The target is a gene transfer agent family protein from Ancylobacter.

Target sequence: MTAMVANPHRGQVSLVAGEATYTLSMSINAMCALEAHLGRPMGAVMTDILAMHGDPSRMSLTLLRAVLWAALRDHHSVDEAKAGEVMGEVGLPSALAGVTQAFTLAFPAKKAGADVRPPAATG

Starting nanobody, numbered sequentially like the target: QVQLVESGGGLVQAGGSLRLSCAASGSHIWYFLLGWYRQAPGKQRELVAAIHIQPFKAYADSVKGRFTLSRDNAKNTVYLQMNSLKPEDTAVYYCNVMALRPYWGQGTQVTVSS

The two are predicted to dock like this:
């Protein structure tokens, strides 16, 4: 919750690789770029990412790299090749966990403020 | 700290139905992605269905048209209605919440006899 670390209130997640720290978020622009890049709607992409958890046979390296690229682009100047390097540096389980957390935080409800509000306010 | 309690599993004949429940305590599931995963003996755990507060729902291809997710935010509970059950659906079913860290329930056994 400092300026030097990812802020979950802003939908941000940190990935650490040795001394490097990478910030992930799935902003609307990042999600649009990912949809345009993949030619697939975000719902289908999210479903495939969730399917990779706990099932190595569903792991798609090209899909995970594309999603990581999109999640990195608001905070880092990276192309897909660099995203692949980051993926290798942090490891596949960490990359998958990171992009999944970024998706979870991307939707419009504010977690801290929302705990004291009725569910209908987040409809 | 989130605690998840699954219930509703059991033994059922092929073609039958079961309704699984996942009750959350310690946090409201209104703002988190909640999923059901299953693990059959000798197999990896796989996604069955997931739901978010937005109208996003995800289903594995093997269960589409047979399983239906719903949530009751007032009860902090998510339900998985499983219809037209097949022996291949036999597994331990786990509830999962993807918050800032993943939380898993203890699992509930579903056994579908042929």
């Amino acid at each position: 919750m400092t300026a030097m670390v990812a802020n979950p209130h802003r939908g941000q997640v940190s990935l650490v690789a040795g001394e490097a720290t990478y910030t992930l978020s799935m902003s609307i622009n990042a999600m649009c770029a990912l949809e345009a890049h993949l030619g697939r709607p975000m719902g289908a992409v999210m479903t495939d990412i969730l399917a990779m958890h706990g099932d190595p046979s569903r792991m798609s390296l090209t899909l995970l790299r594309a999603v990581l690229w999109a999640a990195l682009r608001d905070h880092h100047s990276v192309d897909e090749a660099k995203a692949g390097e980051v993926m290798g540096e942090v490891g596949l389980p960490s990359a998958l966990a990171g992009v999944t957390q970024a998706f979870t935080l991307a939707f419009p409800a504010k977690k801290a403020g929302a705990d004291v509000r009725p569910p209908a306010a987040t409809g | 700290q989130v605690q998840l309690v699954e219930s509703g599993g059991g033994l059922v004949q092929a073609g039958g139905s079961l309704r699984l429940s996942c009750a959350a305590s310690g946090s409201h599931i209104w703002y988190f992605l909640l999923g059901w995963y299953r693990q059959a003996p000798g197999k990896q755990r796989e996604l069955v269905a997931a739901i978010h507060i937005q109208p996003f729902k995800a289903y594995a291809d093997s269960v589409k048209g047979r399983f239906t997710l719903s949530r009751d935010n007032a009860k902090n509970t998510v339900y998985l209605q499983m219809n037209s059950l097949k022996p291949e659906d036999t597994a331990v079913y786990y509830c999962n919440v993807m918050a800032l860290r993943p939380y898993w329930g203890q699992g509930t056994q579903v056994t579908v006899s042929s």

All structures and binding outcomes here are computed and would need experimental confirmation.

## Methionine to phenylalanine

The first variant is M98->F/A99->N, in the binder's CDR3. M98 rests against target H53 and T100, its backbone hydrogen bonding to T104, while A99 grazes Q101. Is this an improvement or a regression in predicted binding?

An improvement, and it becomes the reference, the design to beat. The pose shifts: F98 loses the backbone bond but spans target H53, A97, T100 and Q101, and binder L100 gains packing against target M4 and Q101. N99 still only grazes Q101. The broad ring probably covers this helical surface better, though the changes are not separated.

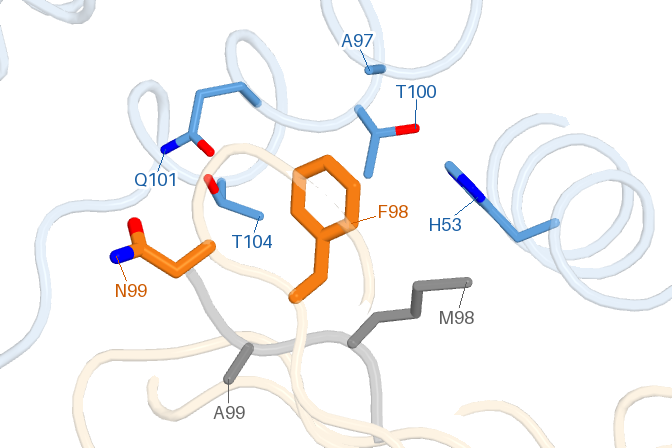
M98->F/A99->N beside target H53, A97, T100, Q101 and T104, with old side chains gray, new ones orange and target residues blue. Dashes in these pictures mark polar contacts in a single prediction; a bond that most other predictions lack is treated as absent in the text.

## Valine and aspartate

F98->V/N99->D replaces the ring lying across those target helices and its lightly touching neighbor. Where does the variant land relative to the reference?

Below it, by prediction. V98 reaches only target T100, D99 skims A97 and Q101, and binder L100 loses its backbone bond to Q101. Valine seems too short for the patch, and a new contact between binder N73 and target A112 does not compensate.

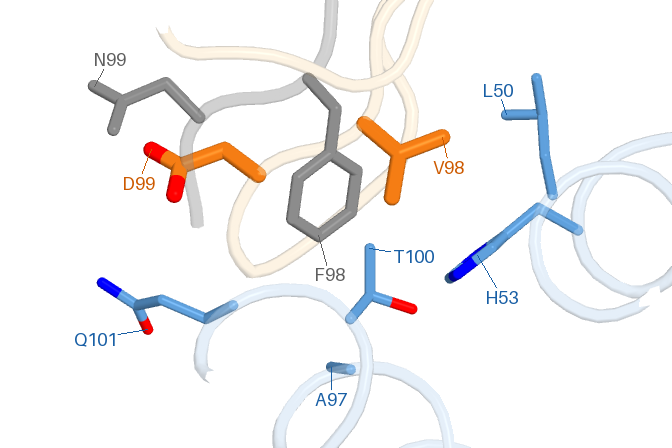
F98->V/N99->D with target H53, A97, T100 and Q101.

## Moving a tryptophan

In W30->K/F32->W/A58->V, CDR1's W30 leans on target K111, F32 has no steady partner, and CDR2's A58 touches target T47. Does this undermine what the reference does well?

No, the predictions say it builds on it, so all three changes carry forward. Neither K30 nor W32 holds a steady contact, V58 stays on T47, and binder L33 leaves target L50 as the pose shifts. The contacts do not explain the gain.

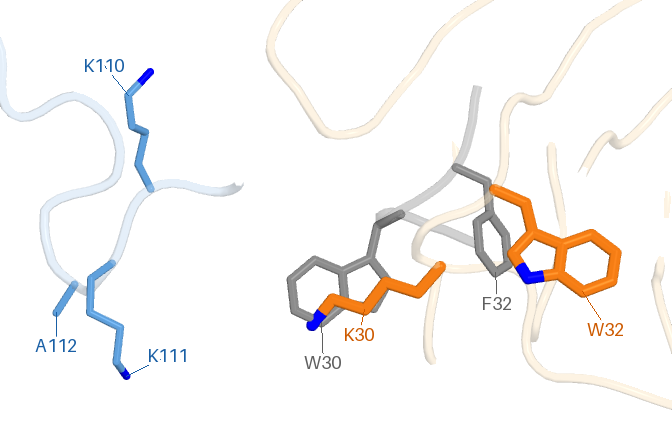
W30->K/F32->W near target K110, K111 and A112.

## Leucine, histidine and serine

Next comes A50->L/F98->H/N99->S. Binder A50 brushes the target's L50, F98 covers its helical patch, and N99 now hydrogen bonds to target Q101. Would you expect this to destabilise the complex?

Yes, severely: the prediction no longer places the binder with confidence. Histidine is smaller and more polar than phenylalanine, serine may not reach Q101, and leucine could crowd the interface. Any of these might be responsible.

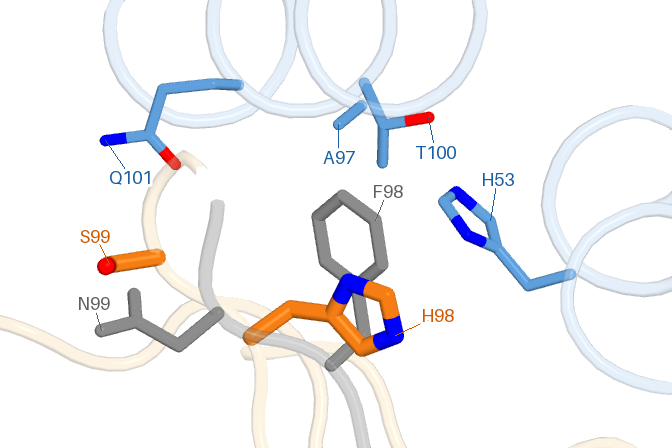
F98->H/N99->S with target H53, A97, T100 and Q101.

## Proline and tyrosine

L33->P/F98->Y alters CDR1's leucine, which lies against target T104, and the ring over target H53 and A97. Is predicted binding improved or set back?

Set back a long way, with no reliable pose. Proline constrains the backbone and removes its amide hydrogen, while tyrosine's hydroxyl needs room and a partner. The paired changes leave the cause open.

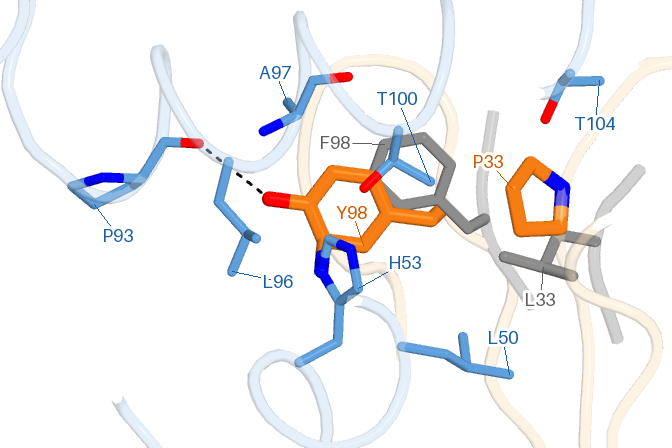
L33->P/F98->Y among target L50, H53, A97, T100 and T104.

## Across CDR2 and CDR3

Consider Q54->F/V58->K/F98->A. Binder Q54 hydrogen bonds to the backbone of target T104 and F107 and lies against F107, V58 touches T47, and F98 spans the helices. Where does this variant land?

Far below the reference, with no dependable predicted placement. Phenylalanine cannot make glutamine's side-chain hydrogen bonds, lysine brings charge to a packing site, and alanine removes the ring. Each is a plausible cost.

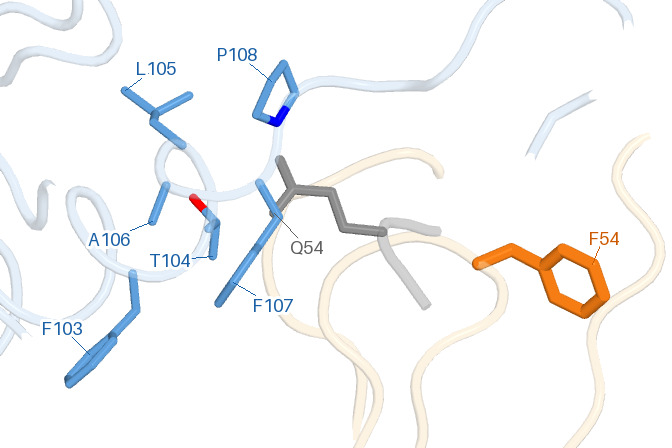
Q54->F, laid onto the earlier design's pose, beside target T104, A106 and F107.

## Methionine and serine

F56->M/P102->S changes a CDR2 ring resting on target M46 and a CDR3 proline just reaching target H53. Does it undermine the reference?

No, it is predicted to build on it and becomes the new reference. M56 keeps the M46 contact, S102 still skims H53, and a shifted pose brings framework Y37 against H53. Flexible methionine may let the binder settle more comfortably, although serine could also contribute.

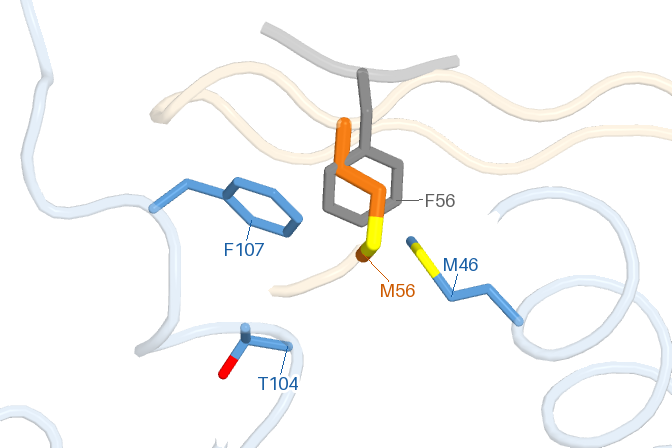
F56->M with target M46, T104 and F107.

## Asparagine and leucine

With M56->N/F98->L, the binder residues on target M46 and on the H53 patch both change. Should the complex be destabilised?

Yes, the predicted loss is large, and the pose becomes uncertain. A short polar amide is probably a poor partner for M46, and leucine lacks the ring's flat face.

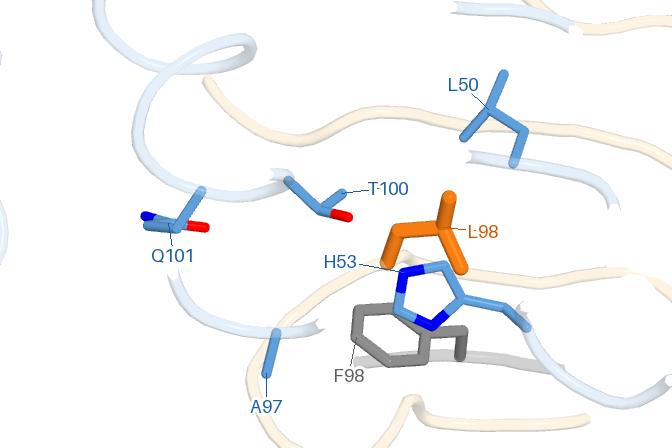
F98->L with target L50, H53, A97, T100 and Q101.

## Tryptophan and glycine

Now take Q54->W/L100->G. In this reference, binder Q54 only brushes target F107, P108 and K110. Binder L100 nestles against target M4 and Q101 and bonds to Q101 through its backbone. Improvement or regression?

A large predicted regression. G100 keeps the backbone bond but loses the packing, and W54 merely grazes F107. Binder L33 regains target L50, yet framework Y37, Q44 and L47 lose contacts with target H53, R58 and A51. The backbone bond alone seems insufficient at position 100.

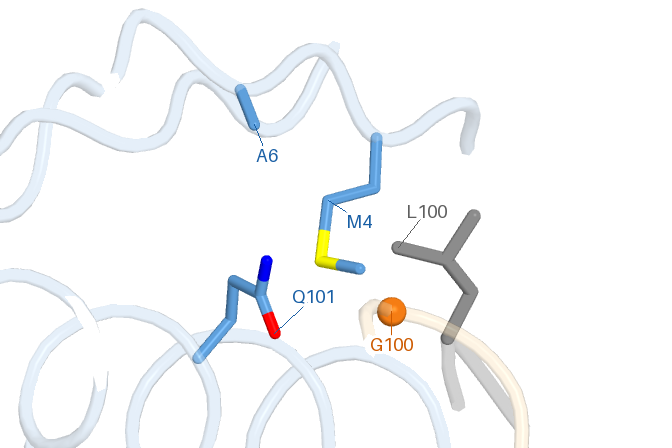
L100->G beside target M4, A6 and Q101.

## Tyrosine and isoleucine

P55->Y/L100->I replaces a CDR2 proline with no steady partner and the leucine on target M4 and Q101. Above or below the reference?

Far below, as computed. Y55 finds target F107, but I100 barely reaches Q101, losing both M4 and the backbone bond. The pose shifts, parting binder L33 from target T104 and binder Q44 from target R58. Isoleucine branches nearer the backbone, so shape may matter here, though losing proline could also reshape CDR2.

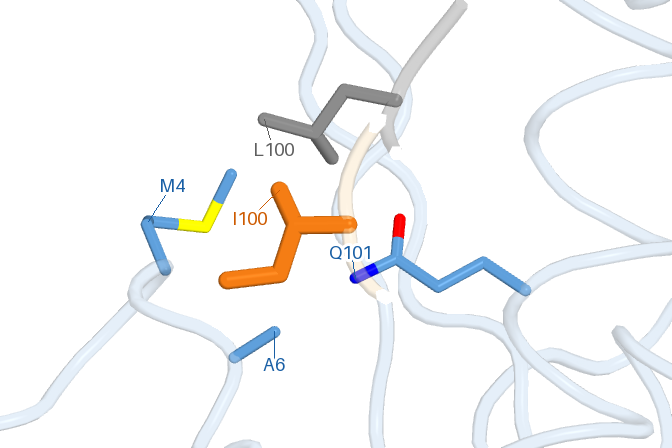
L100->I beside target M4, A6 and Q101.

## Across CDR1 and CDR3

In L33->I/L100->Y/S102->K, the outgoing residues touch target T104, the M4 and Q101 pair, and, lightly, H53. Does this undercut the reference's strengths?

Yes, heavily, with no convincing complex predicted. Tyrosine may be too bulky for a site that leucine fits, but the altered branching at 33 and the charge at 102 are also suspects.

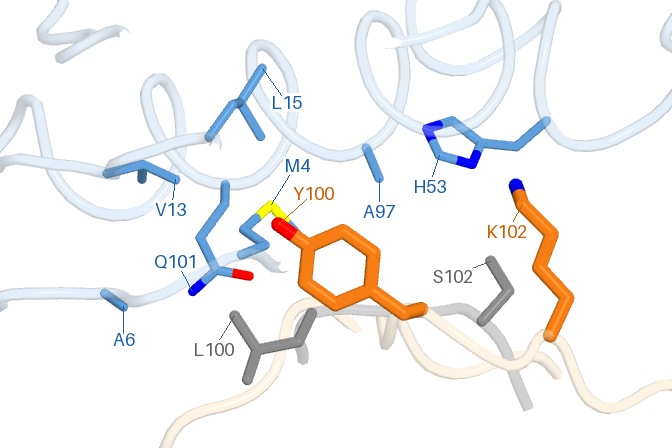
L100->Y/S102->K, laid onto the earlier design's pose, near target M4, A6, H53 and Q101.

## Lysine and alanine

V58->K/F98->A again replaces the valine on target T47 and the ring on the helices, this time leaving binder Q54 alone. Would you expect a less stable complex?

Yes, far less stable by prediction, and without a trustworthy pose. This pair is damaging even without Q54->F. Losing the ring is a likely reason, though lysine's share is unknown.

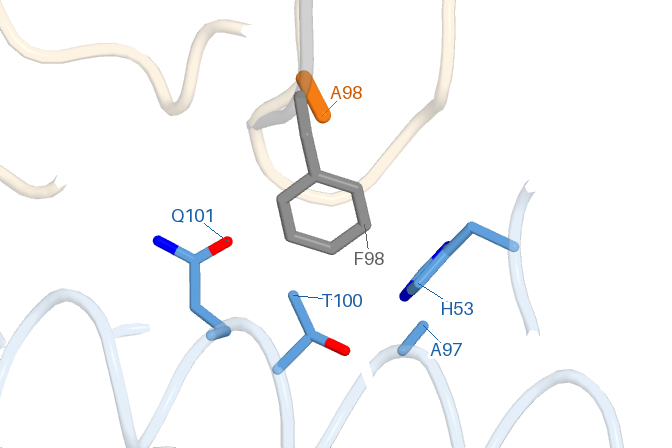
F98->A, laid onto the earlier design's pose, with target H53, A97, T100 and Q101.

## Asparagine and proline

H52->N/S102->P changes a CDR2 histidine resting on target T104 and restores the proline where serine skims target H53. Is this a gain or a loss in predicted binding?

A gain, and the variant becomes the reference. N52 keeps T104 and hydrogen bonds to the backbone of target F103, while P102 has no steady contact. In the shifted pose, binder L33 adds target L50 and F103, and binder Q54 bonds to the backbone of A106. Framework contacts with target H53, R58 and A51 are lost. The compact amide plausibly draws CDR2 against the end of the helix, though proline may help.

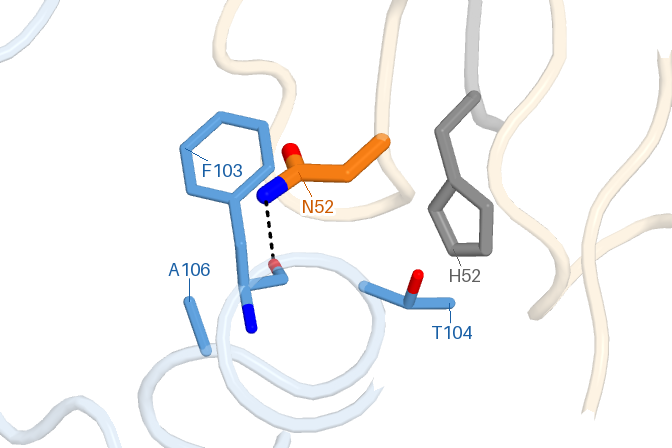
H52->N beside target F103, T104 and A106.

## A change in each loop

L33->N/N52->I/F98->Y alters the leucine now touching target L50, F103 and T104, the amide bonded to F103, and the ring on the H53 patch. Where does it land?

Far below the reference, with no secure predicted pose. A polar group enters a hydrophobic cluster while a side-chain hydrogen bond is removed, and either could be costly. Tyrosine at 98 again has company, so its own effect stays unclear.

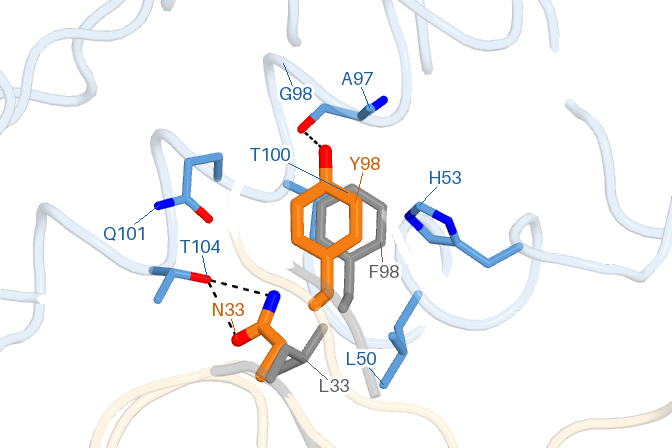
L33->N/F98->Y among target L50, H53, A97, T100 and T104.

## Glycine and phenylalanine

N52->G/Y59->F removes the side chain engaging target F103 and T104 and trims a tyrosine that grazes target T47. Does it undermine the reference?

Yes, and greatly, the predictions say. G52 only brushes target P108, and F59 has no steady partner. The pose shifts: binder M56 and V58 regain target M46 and T47, but L33 loses F103, and Q54 loses its bonds to the A106 and F107 backbone. This suggests that N52 helps hold its neighbors in place.

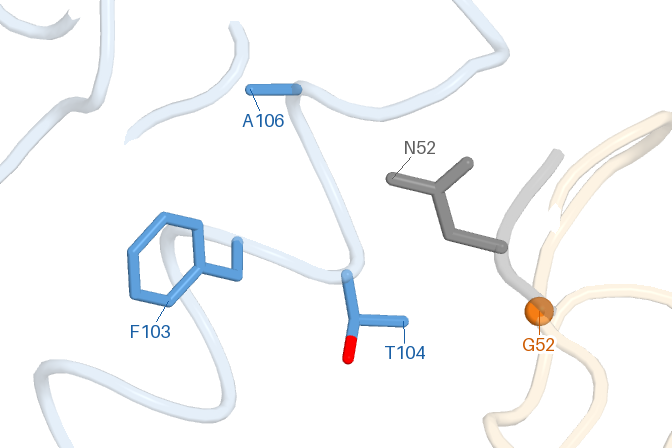
N52->G beside target F103, T104 and A106.

## Glutamate and leucine

L33->E/F98->L replaces the binder residues covering target L50, F103 and T104 and the patch around H53. Would this destabilise the complex?

Yes, a large loss is predicted, and the placement is unreliable. Burying a carboxylate against leucine and phenylalanine is usually expensive, and leucine at 98 may cover too little.

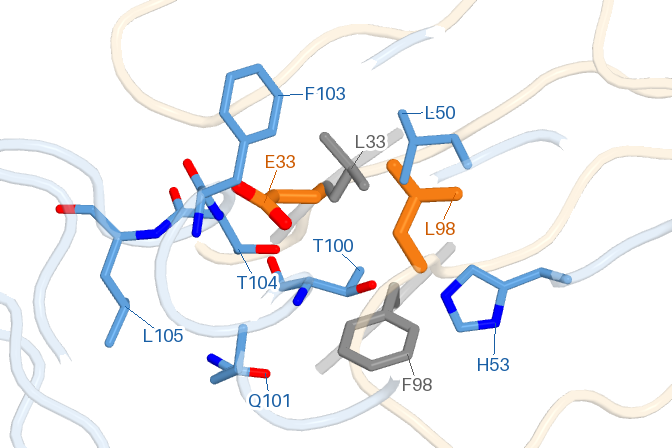
L33->E/F98->L, laid onto the earlier design's pose, with target L50, H53, T100, F103 and T104.

## What the target wants

The best design carries W30->K/F32->W/H52->N/F56->M/A58->V/M98->F/A99->N. It is predicted to bind far better than the start, with a confidently modelled interface.

Final sequence: QVQLVESGGGLVQAGGSLRLSCAASGSHIKYWLLGWYRQAPGKQRELVAAINIQPMKVYADSVKGRFTLSRDNAKNTVYLQMNSLKPEDTAVYYCNVFNLRPYWGQGTQVTVSS

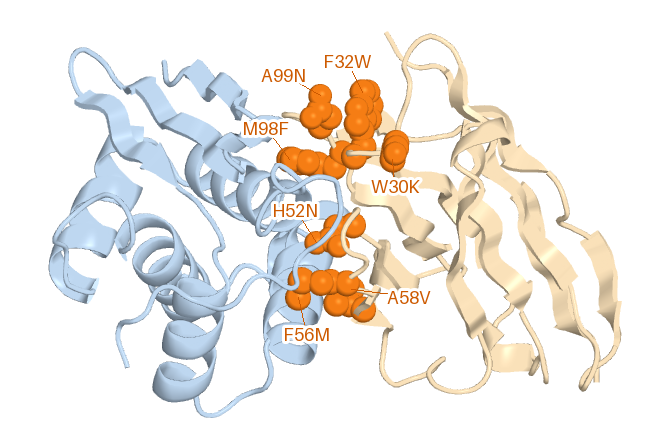
The whole final complex, with the target pale blue, the binder pale orange and side chains that differ from the start as orange spheres.

In CDR3, the predictions favor phenylalanine at 98 across target H53, A97, T100 and Q101, asparagine at 99 bonding to Q101, and leucine at 100 against M4 and Q101. In CDR1, they favor leucine at 33 among target L50, F103 and T104.

In CDR2, they favor amides at 52 and 54 that bond to the target backbone at F103, A106 and F107. Nonpolar side chains suit the rest: M56 ends up on target M31 and F103, and V58 on G43. Framework Y37, Q44, R45 and L47 complete the interface along the target stretch from T47 to D55, with Y37 bonding to the backbone of L50.

The predictions discourage shrinking or adding polarity to 98, reshaping 33 or 100, removing the amides at 52 and 54, and putting polar or charged groups at 33, 56 or 58. Every variant combines changes, so these preferences are inferred from patterns and none is established for a single position.